Substitutions in a 63-residue minibinder modelled against the response regulator PleD

The target was the response regulator PleD from Planctomycetota, or possibly a single domain of it.

Target sequence: MTKRVLDIGNCAFDHTAIRRMLEQRFGAEVRQAHSQAQALGMLKDVDLVLVNRRMDEDDSDGMPIIEAIKSNPETAHIPVMLISNFADYQSRAEKAGAAPGFGKGEMNSPATIERLAACLGEAVR

Starting binder sequence: QPSDAEIDRSFERQLRRYEDGDPEALISLARIAKSGRLTPRQREIVRRLLRRAGSEAFAFAFQ

In silico complex, binder last:
Amino acid sequence: MTKRVLDIGNCAFDHTAIRRMLEQRFGAEVRQAHSQAQALGMLKDVDLVLVNRRMDEDDSDGMPIIEAIKSNPETAHIPVMLISNFADYQSRAEKAGAAPGFGKGEMNSPATIERLAACLGEAVR
Amino acid sequence: QPSDAEIDRSFERQLRRYEDGDPEALISLARIAKSGRLTPRQREIVRRLLRRAGSEAFAFAFQ
Repeated sequence: MTKRVLDIGNCAFDHTAIRRMLEQRFGAEVRQAHSQAQALGMLKDVDLVLVNRRMDEDDSDGMPIIEAIKSNPETAHIPVMLISNFADYQSRAEKAGAAPGFGKGEMNSPATIERLAACLGEAVR
Repeated sequence: QPSDAEIDRSFERQLRRYEDGDPEALISLARIAKSGRLTPRQREIVRRLLRRAGSEAFAFAFQ
């Protein structure tokens, strides 16, 4: 069963890297959103949401997107991960209901792959 | 693969963010530099920033 991931707020370089990792490791289908408004309209049948700490297009904070998804009973079931290399941001995201996330410097680490597998199922490679 | 224009935009945005005080942007710059997609001038800018920031970030980008 193909899992669907929504990647929110990354620049083209980072989105491409994330998409390739998810496609290669999990066989996932990956879509991109660039803003909170766009992302909240794209949550149907999504298995995992990735939220960049800072939206590439307008520098806005990604944390409110996590809060919006988790405070809405219709979407609160969707696992959400913050993308940040800083532990304090990850802790704040987890207190808001996010799953343990990862940083771009750790994208292919065994710990990151384990966290993704908890949301997406076992890696295909 | 992102286009050269998309790479240039990513570089410019991350450089501005770093200069404005976001230390996480340096990690993104290091990743872009490691990809081999930056011009020699852009790579030298990142190299100087990484040296100023410390050895761990420098080793990541220029291993």

All structures were computed, as was every judgement that a change strengthened, weakened or maintained binding; nothing was measured.

The first variant combined S10F and E24S. In the starting design, which was the initial incumbent, binder Ser10 in helix 1 lay against target Cys11. Binder Glu24 in helix 2 formed a salt bridge with target Arg53, hydrogen-bonded to Ser84 and Asn85, and rested against Ser84 and Phe86. The pair was predicted to be very harmful and was discarded. The variant could not be placed reliably on the target. Serine lacks the charge and reach of glutamate, and phenylalanine may have been too bulky at position 10, but the two effects could not be separated.

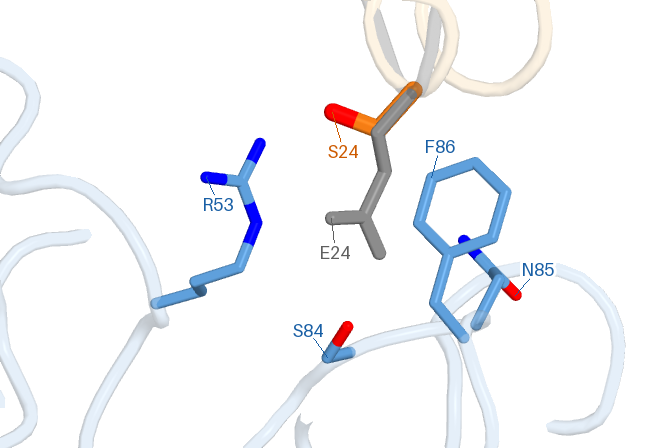
E24S laid onto the earlier design's pose, with the old side chain in gray, the new one in orange, and target Arg53, Ser84, Asn85 and Phe86 in blue. These views use one predicted model apiece and draw its polar contacts as dashes; some don't hold up in repeat predictions, and the text doesn't count them.

I32T altered a helix 2 residue of the binder that packed against target Phe13. This substitution was predicted to be very harmful, and the incumbent stood. Thr32 still touched Phe13, so no lost contact accounted for the result. Threonine is smaller and more polar than isoleucine, and it probably made a poorer partner for the aromatic ring or weakened the binder's own packing.

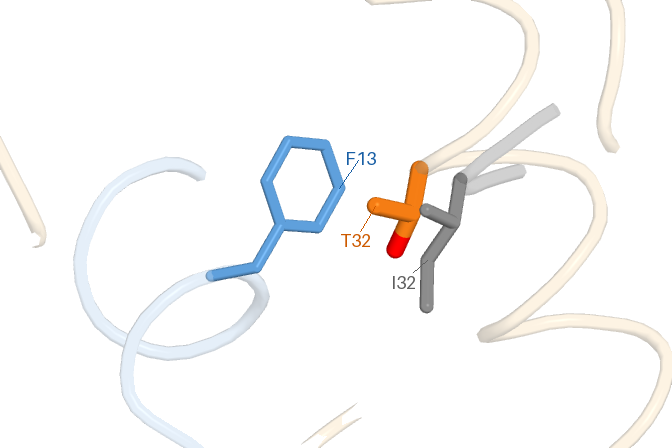
I32T beside target Phe13.

Q14Y replaced a helix 1 glutamine that only grazed target Asp14 and Asp56. Predicted to be helpful, it was carried forward in a new incumbent. Binder Tyr14 packed against target Cys11 and hydrogen-bonded to target Asp14. Nearby, binder Arg13 and Arg17 gave up their salt bridges with target Asp56 and gained hydrogen bonds to the backbone of Asp56 and Met55, respectively. The benefit plausibly came from a rigid ring that filled underused space while delivering a hydroxyl to the carboxylate.

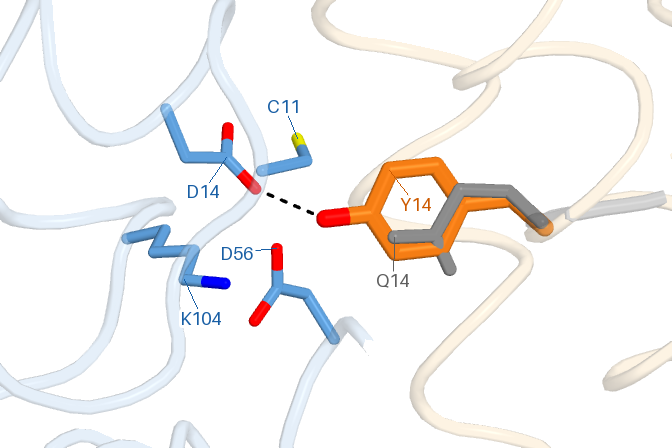
Q14Y with target Cys11, Asp14, Asp56 and Lys104.

In the next variant, I7F changed another helix 1 residue, an isoleucine packed against target Phe13. The substitution was predicted to be strongly harmful and was not kept. Phe7 also contacted Phe13, and binder Tyr14 even gained a hydrogen bond to target Lys104, so the contacts did not explain the decline. A flat, larger ring may have fitted less well than the branched aliphatic side chain.

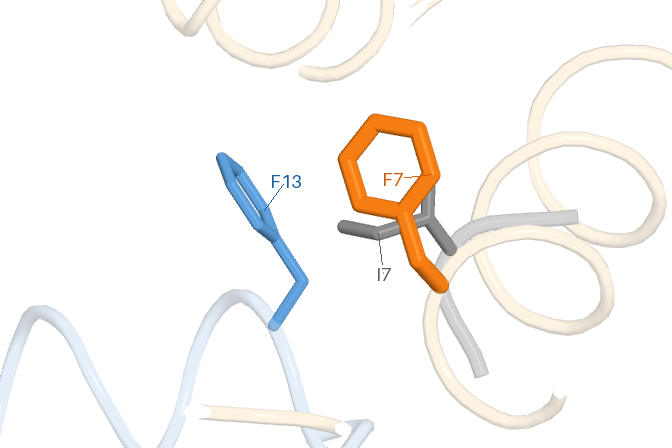
I7F next to target Phe13.

Y14M exchanged the binder tyrosine that touched target Cys11 and hydrogen-bonded to target Asp14. Methionine was predicted to be harmful here, and tyrosine was retained. Met14 made no persistent contact with the target. Binder Ser28 picked up a hydrogen bond to target Asp14, while binder Pro2 lost contact with target Phe13. Since both flexible side chains, glutamine and methionine, fared worse than tyrosine, the position seemed to reward a ring with a hydrogen-bonding tip.

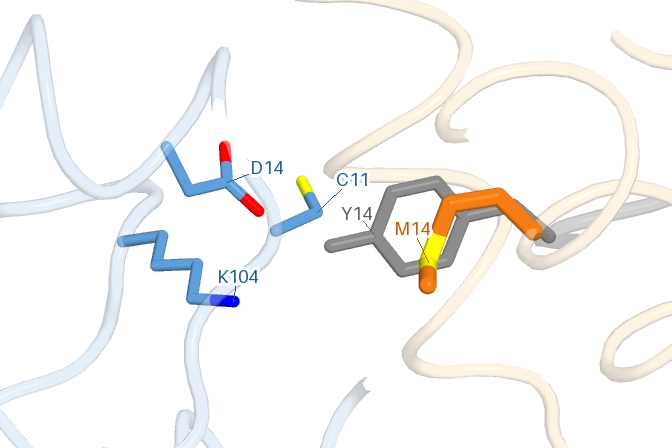
Y14M with target Cys11, Asp14 and Lys104.

I27A shortened a helix 2 side chain of the binder that lay against target Asn85. The variant was set aside because the change was predicted to be harmful. Ala27 no longer engaged the target, binder Pro2 and Arg31 lost their packing on target Phe13, and Arg31 came close to the like charge of target Lys104. Isoleucine therefore probably both covered Asn85 and helped to hold the neighbouring contacts in place.

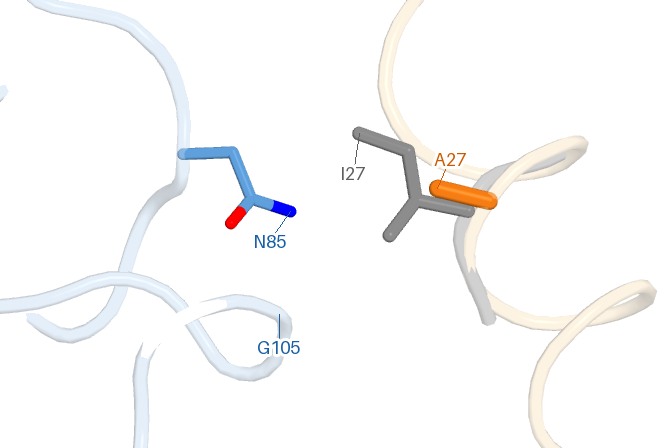
I27A with target Asn85 and Gly105.

E6P and D22G were introduced together. Binder Glu6 in helix 1 touched target Ala12, and binder Asp22, in the loop before helix 2, formed salt bridges with target Arg53 and Arg54. The combination was predicted to be very harmful, leaving the incumbent unchanged. No dependable bound arrangement emerged. Proline can disrupt a helix, and glycine removed the charge facing the arginines; either or both could have been responsible.

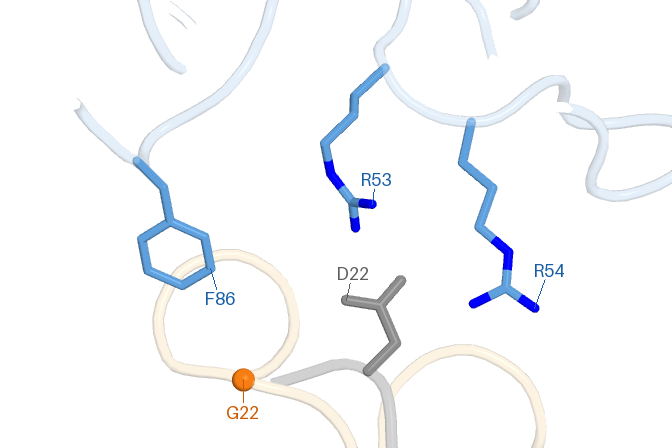
D22G laid onto the earlier design's pose, with target Arg53, Arg54 and Phe86.

Another variant paired S10H with R17K, both in helix 1. Binder Ser10 contacted target Cys11. Binder Arg17 hydrogen-bonded to the backbone of target Met55 and Asp56, formed a salt bridge with Asp59, and lay against Arg54 despite their shared positive charge. Together the substitutions were predicted to be severely harmful, and neither was kept. The binder's placement was again uncertain. Lysine would have preserved the repulsion from Arg54 while offering fewer hydrogen bonds, and the histidine ring may have crowded position 10, although neither idea was tested alone.

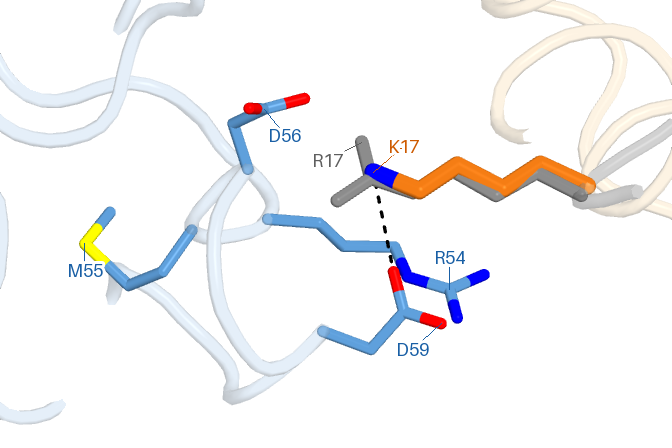
R17K with target Arg54, Met55, Asp56 and Asp59.

R16D reversed the charge of a helix 1 arginine that formed a salt bridge with target Asp59 and sat near target Arg54. It was predicted to be harmless but offered no clear gain, so Arg16 stayed. Binder Asp16 had no lasting target contact, while binder Arg13 regained its salt bridge with target Asp56. That bridge, together with relief of the repulsion from Arg54, may have offset the loss.

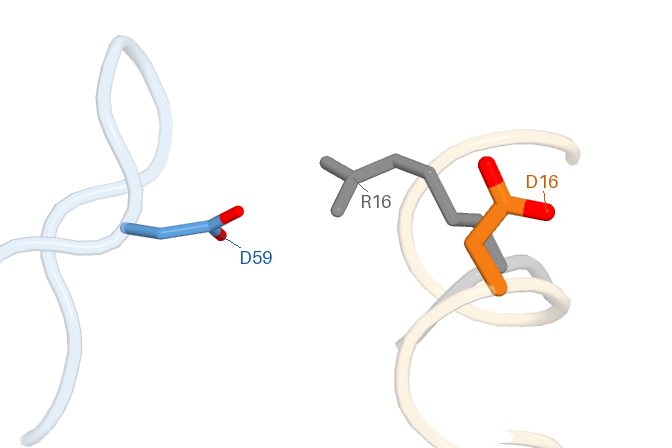
R16D near target Asp59.

R17L was then combined with P23A. Binder Arg17 still lay against target Arg54 while bonding to Asp59 and the backbone of Met55 and Asp56, and binder Pro23, at the start of helix 2, packed against target Phe86. This pair was predicted to be helpful, and both substitutions entered the incumbent. Leu17 kept the packing on Arg54, and Ala23 kept that on Phe86. Binder Arg13 took over the hydrogen bond to the Met55 backbone and the salt bridge with Asp59. Leucine may have covered the aliphatic stem of Arg54 without repelling its charge, but the gain could not be assigned to either substitution individually.

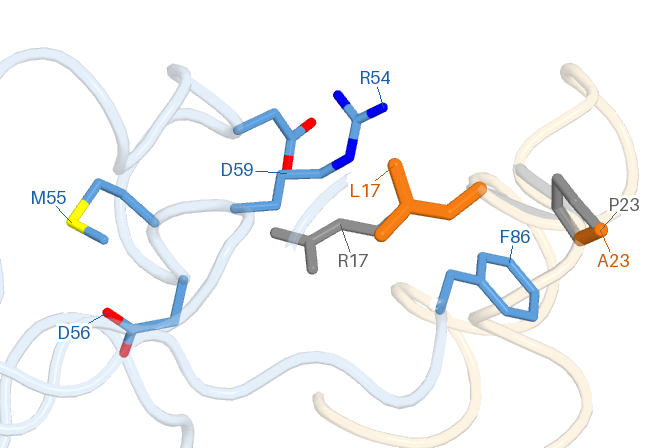
R17L and P23A with target Arg54, Met55, Asp56, Asp59 and Phe86.

F62S replaced a phenylalanine in binder helix 4 that had no regular contact with the target. The change was predicted to be harmless, with no clear advantage, and was not adopted. Ser62 likewise stayed clear of the target, and the only contact gained was between binder Ser10 and target Cys11. Distance from the interface probably accounted for the tolerance.

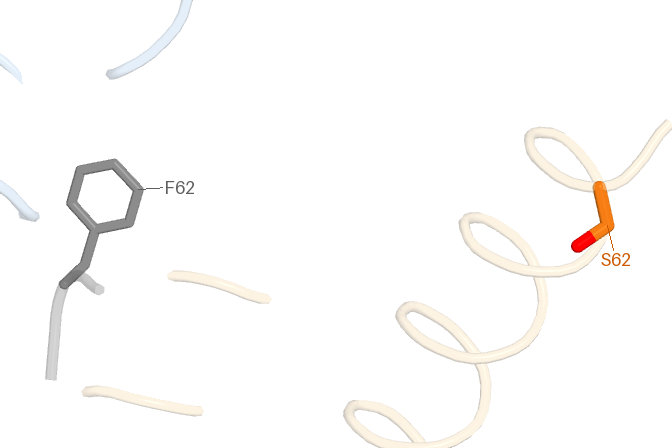
F62S, with the old binder laid onto the new pose and no target residue near enough to draw.

F62W put a larger ring in place of the same noncontacting phenylalanine. Tryptophan too was predicted to be harmless, and the incumbent kept Phe62. Trp62 did not engage the target. That a small polar residue and a large aromatic one performed alike suggested that this position contributed little to predicted binding.

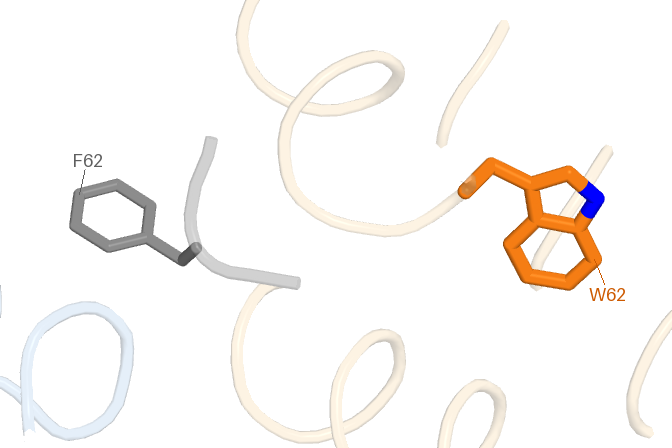
F62W, with the old binder laid onto the new pose and no target residue within drawing range.

D22L was a single substitution of the binder loop aspartate that bridged target Arg53 and Arg54. It was predicted to be very harmful and was dropped. The complex had no trustworthy geometry. Leucine is similar to aspartate in branching but uncharged, which pointed to a need for the carboxylate, whether to pair with the arginines or to shape the loop. Loss of Asp22 might thus have been enough to explain the earlier result for E6P with D22G.

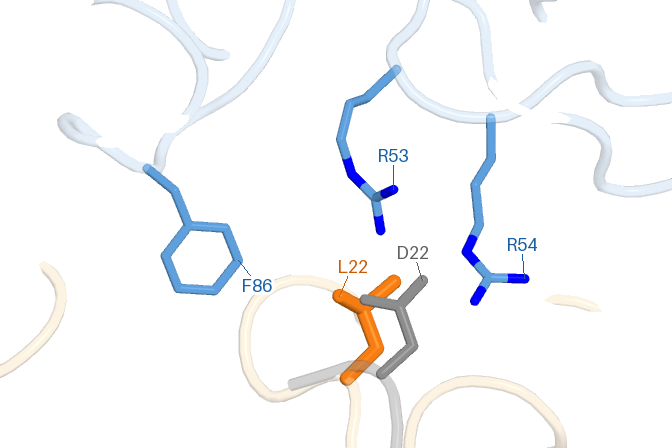
D22L with target Arg53, Arg54 and Phe86.

D22R placed a positive charge at the same site, where binder Asp22 paired with target Arg53 and Arg54. Arginine was also predicted to be very harmful, so aspartate remained. Once more the binder could not be positioned with confidence. Repulsion from the target arginines was likely, but the results with leucine and glycine suggested that losing the acid was sufficient in itself.

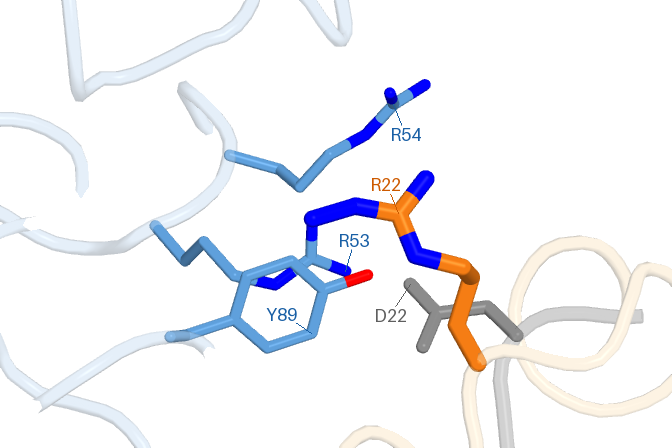
D22R with target Arg53, Arg54 and Tyr89.

R31K and F58K were made together. Binder Arg31 in helix 2 packed against target Phe13 and Lys104 and formed a salt bridge with target Asp14, whereas binder Phe58 in helix 4 had no stable target contact. Predicted to be strongly harmful, the pair was rejected. Lys31 touched Lys104 and hydrogen-bonded to its backbone but no longer engaged Phe13 or Asp14, and Lys58 remained off the interface. The flat guanidinium of arginine may have been needed to meet the ring and the carboxylate at once. Alternatively, a charge at position 58 may have destabilized the binder's fold.

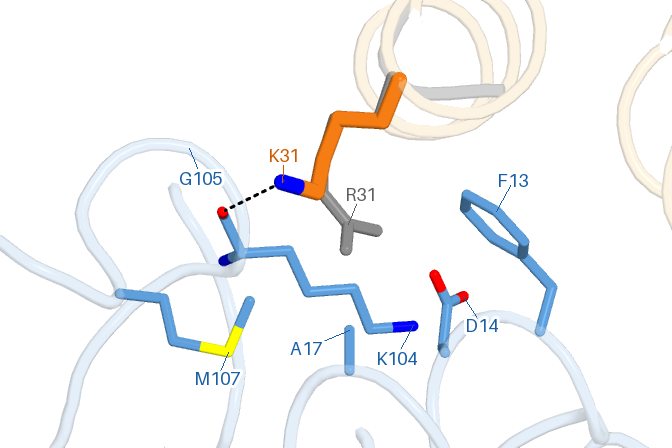
R31K with target Phe13, Asp14, Ala17, Lys104, Gly105 and Met107.

S10I replaced the helix 1 serine, which in this incumbent only brushed target Cys11 and Phe13. The substitution was predicted to be helpful and was adopted. Binder Ile10 packed against Cys11, and binder Arg9 and Arg13 gained salt bridges with target Asp56. Packing was lost between binder Pro2 and target Thr16, binder Glu6 and target Ala12, and binder Tyr14 and target Cys11. A medium-sized hydrophobic side chain probably covered the cysteine better than serine did. The phenylalanine and histidine tried here earlier may have been the wrong shape, but each had been accompanied by a second substitution.

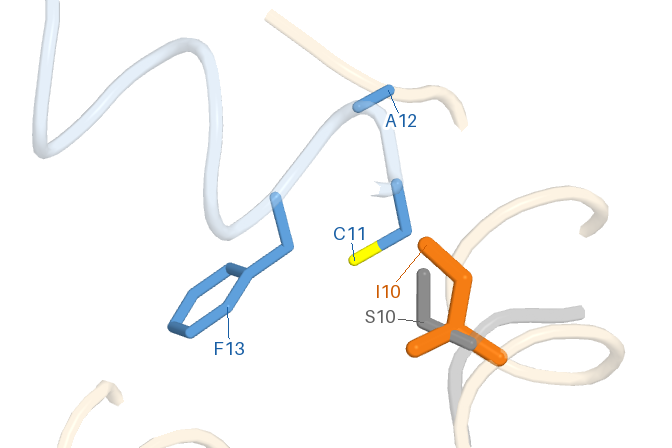
S10I with target Cys11, Ala12 and Phe13.

This variant was the best design overall. It carried S10I, Q14Y, R17L and P23A, had a confidently modelled interface, and was predicted to bind far better than the starting design.

Final binder sequence: QPSDAEIDRIFERYLRLYEDGDAEALISLARIAKSGRLTPRQREIVRRLLRRAGSEAFAFAFQ

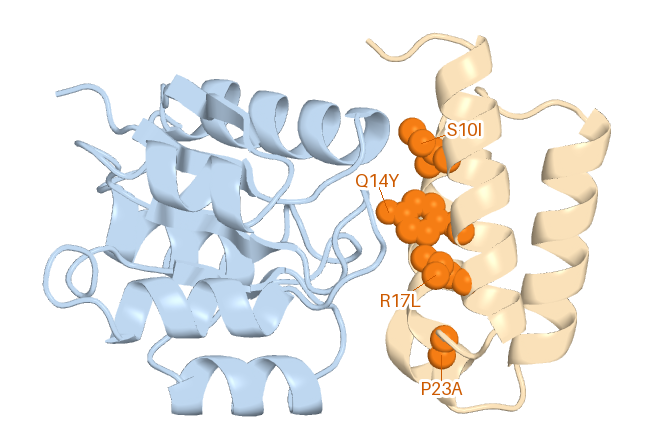
The whole final complex, with the target in pale blue, the binder in pale orange and the side chains that differ from the start as orange spheres.

Taken together, the predictions favored a binder that combined closely fitted hydrophobic packing with well-placed charges. Around target Cys11 and Phe13, they favored branched aliphatic side chains, represented by isoleucine at binder positions 7, 10 and 32, and isoleucine at position 27 also suited target Asn85. Target Asp14 was best served by binder Tyr14 and Arg31, although Arg31 was changed only as part of a pair. Opposite target Arg53 and Arg54, the predictions favored acids: most clearly binder Asp22, and probably Glu24, which also hydrogen-bonded to target Ser84 and Asn85. Binder Leu17 against target Arg54 and Ala23 against target Phe86 were favored jointly. Binder Arg9 and Arg13 supplied positive charge to the target's acidic Asp56 to Asp59 loop, while positions 16 and 62 tolerated the changes tried. The changes to avoid, by these predictions, were removing or reversing the charge at binder position 22, shortening the isoleucine at 27 or 32, putting phenylalanine at 7, and giving up the tyrosine at 14.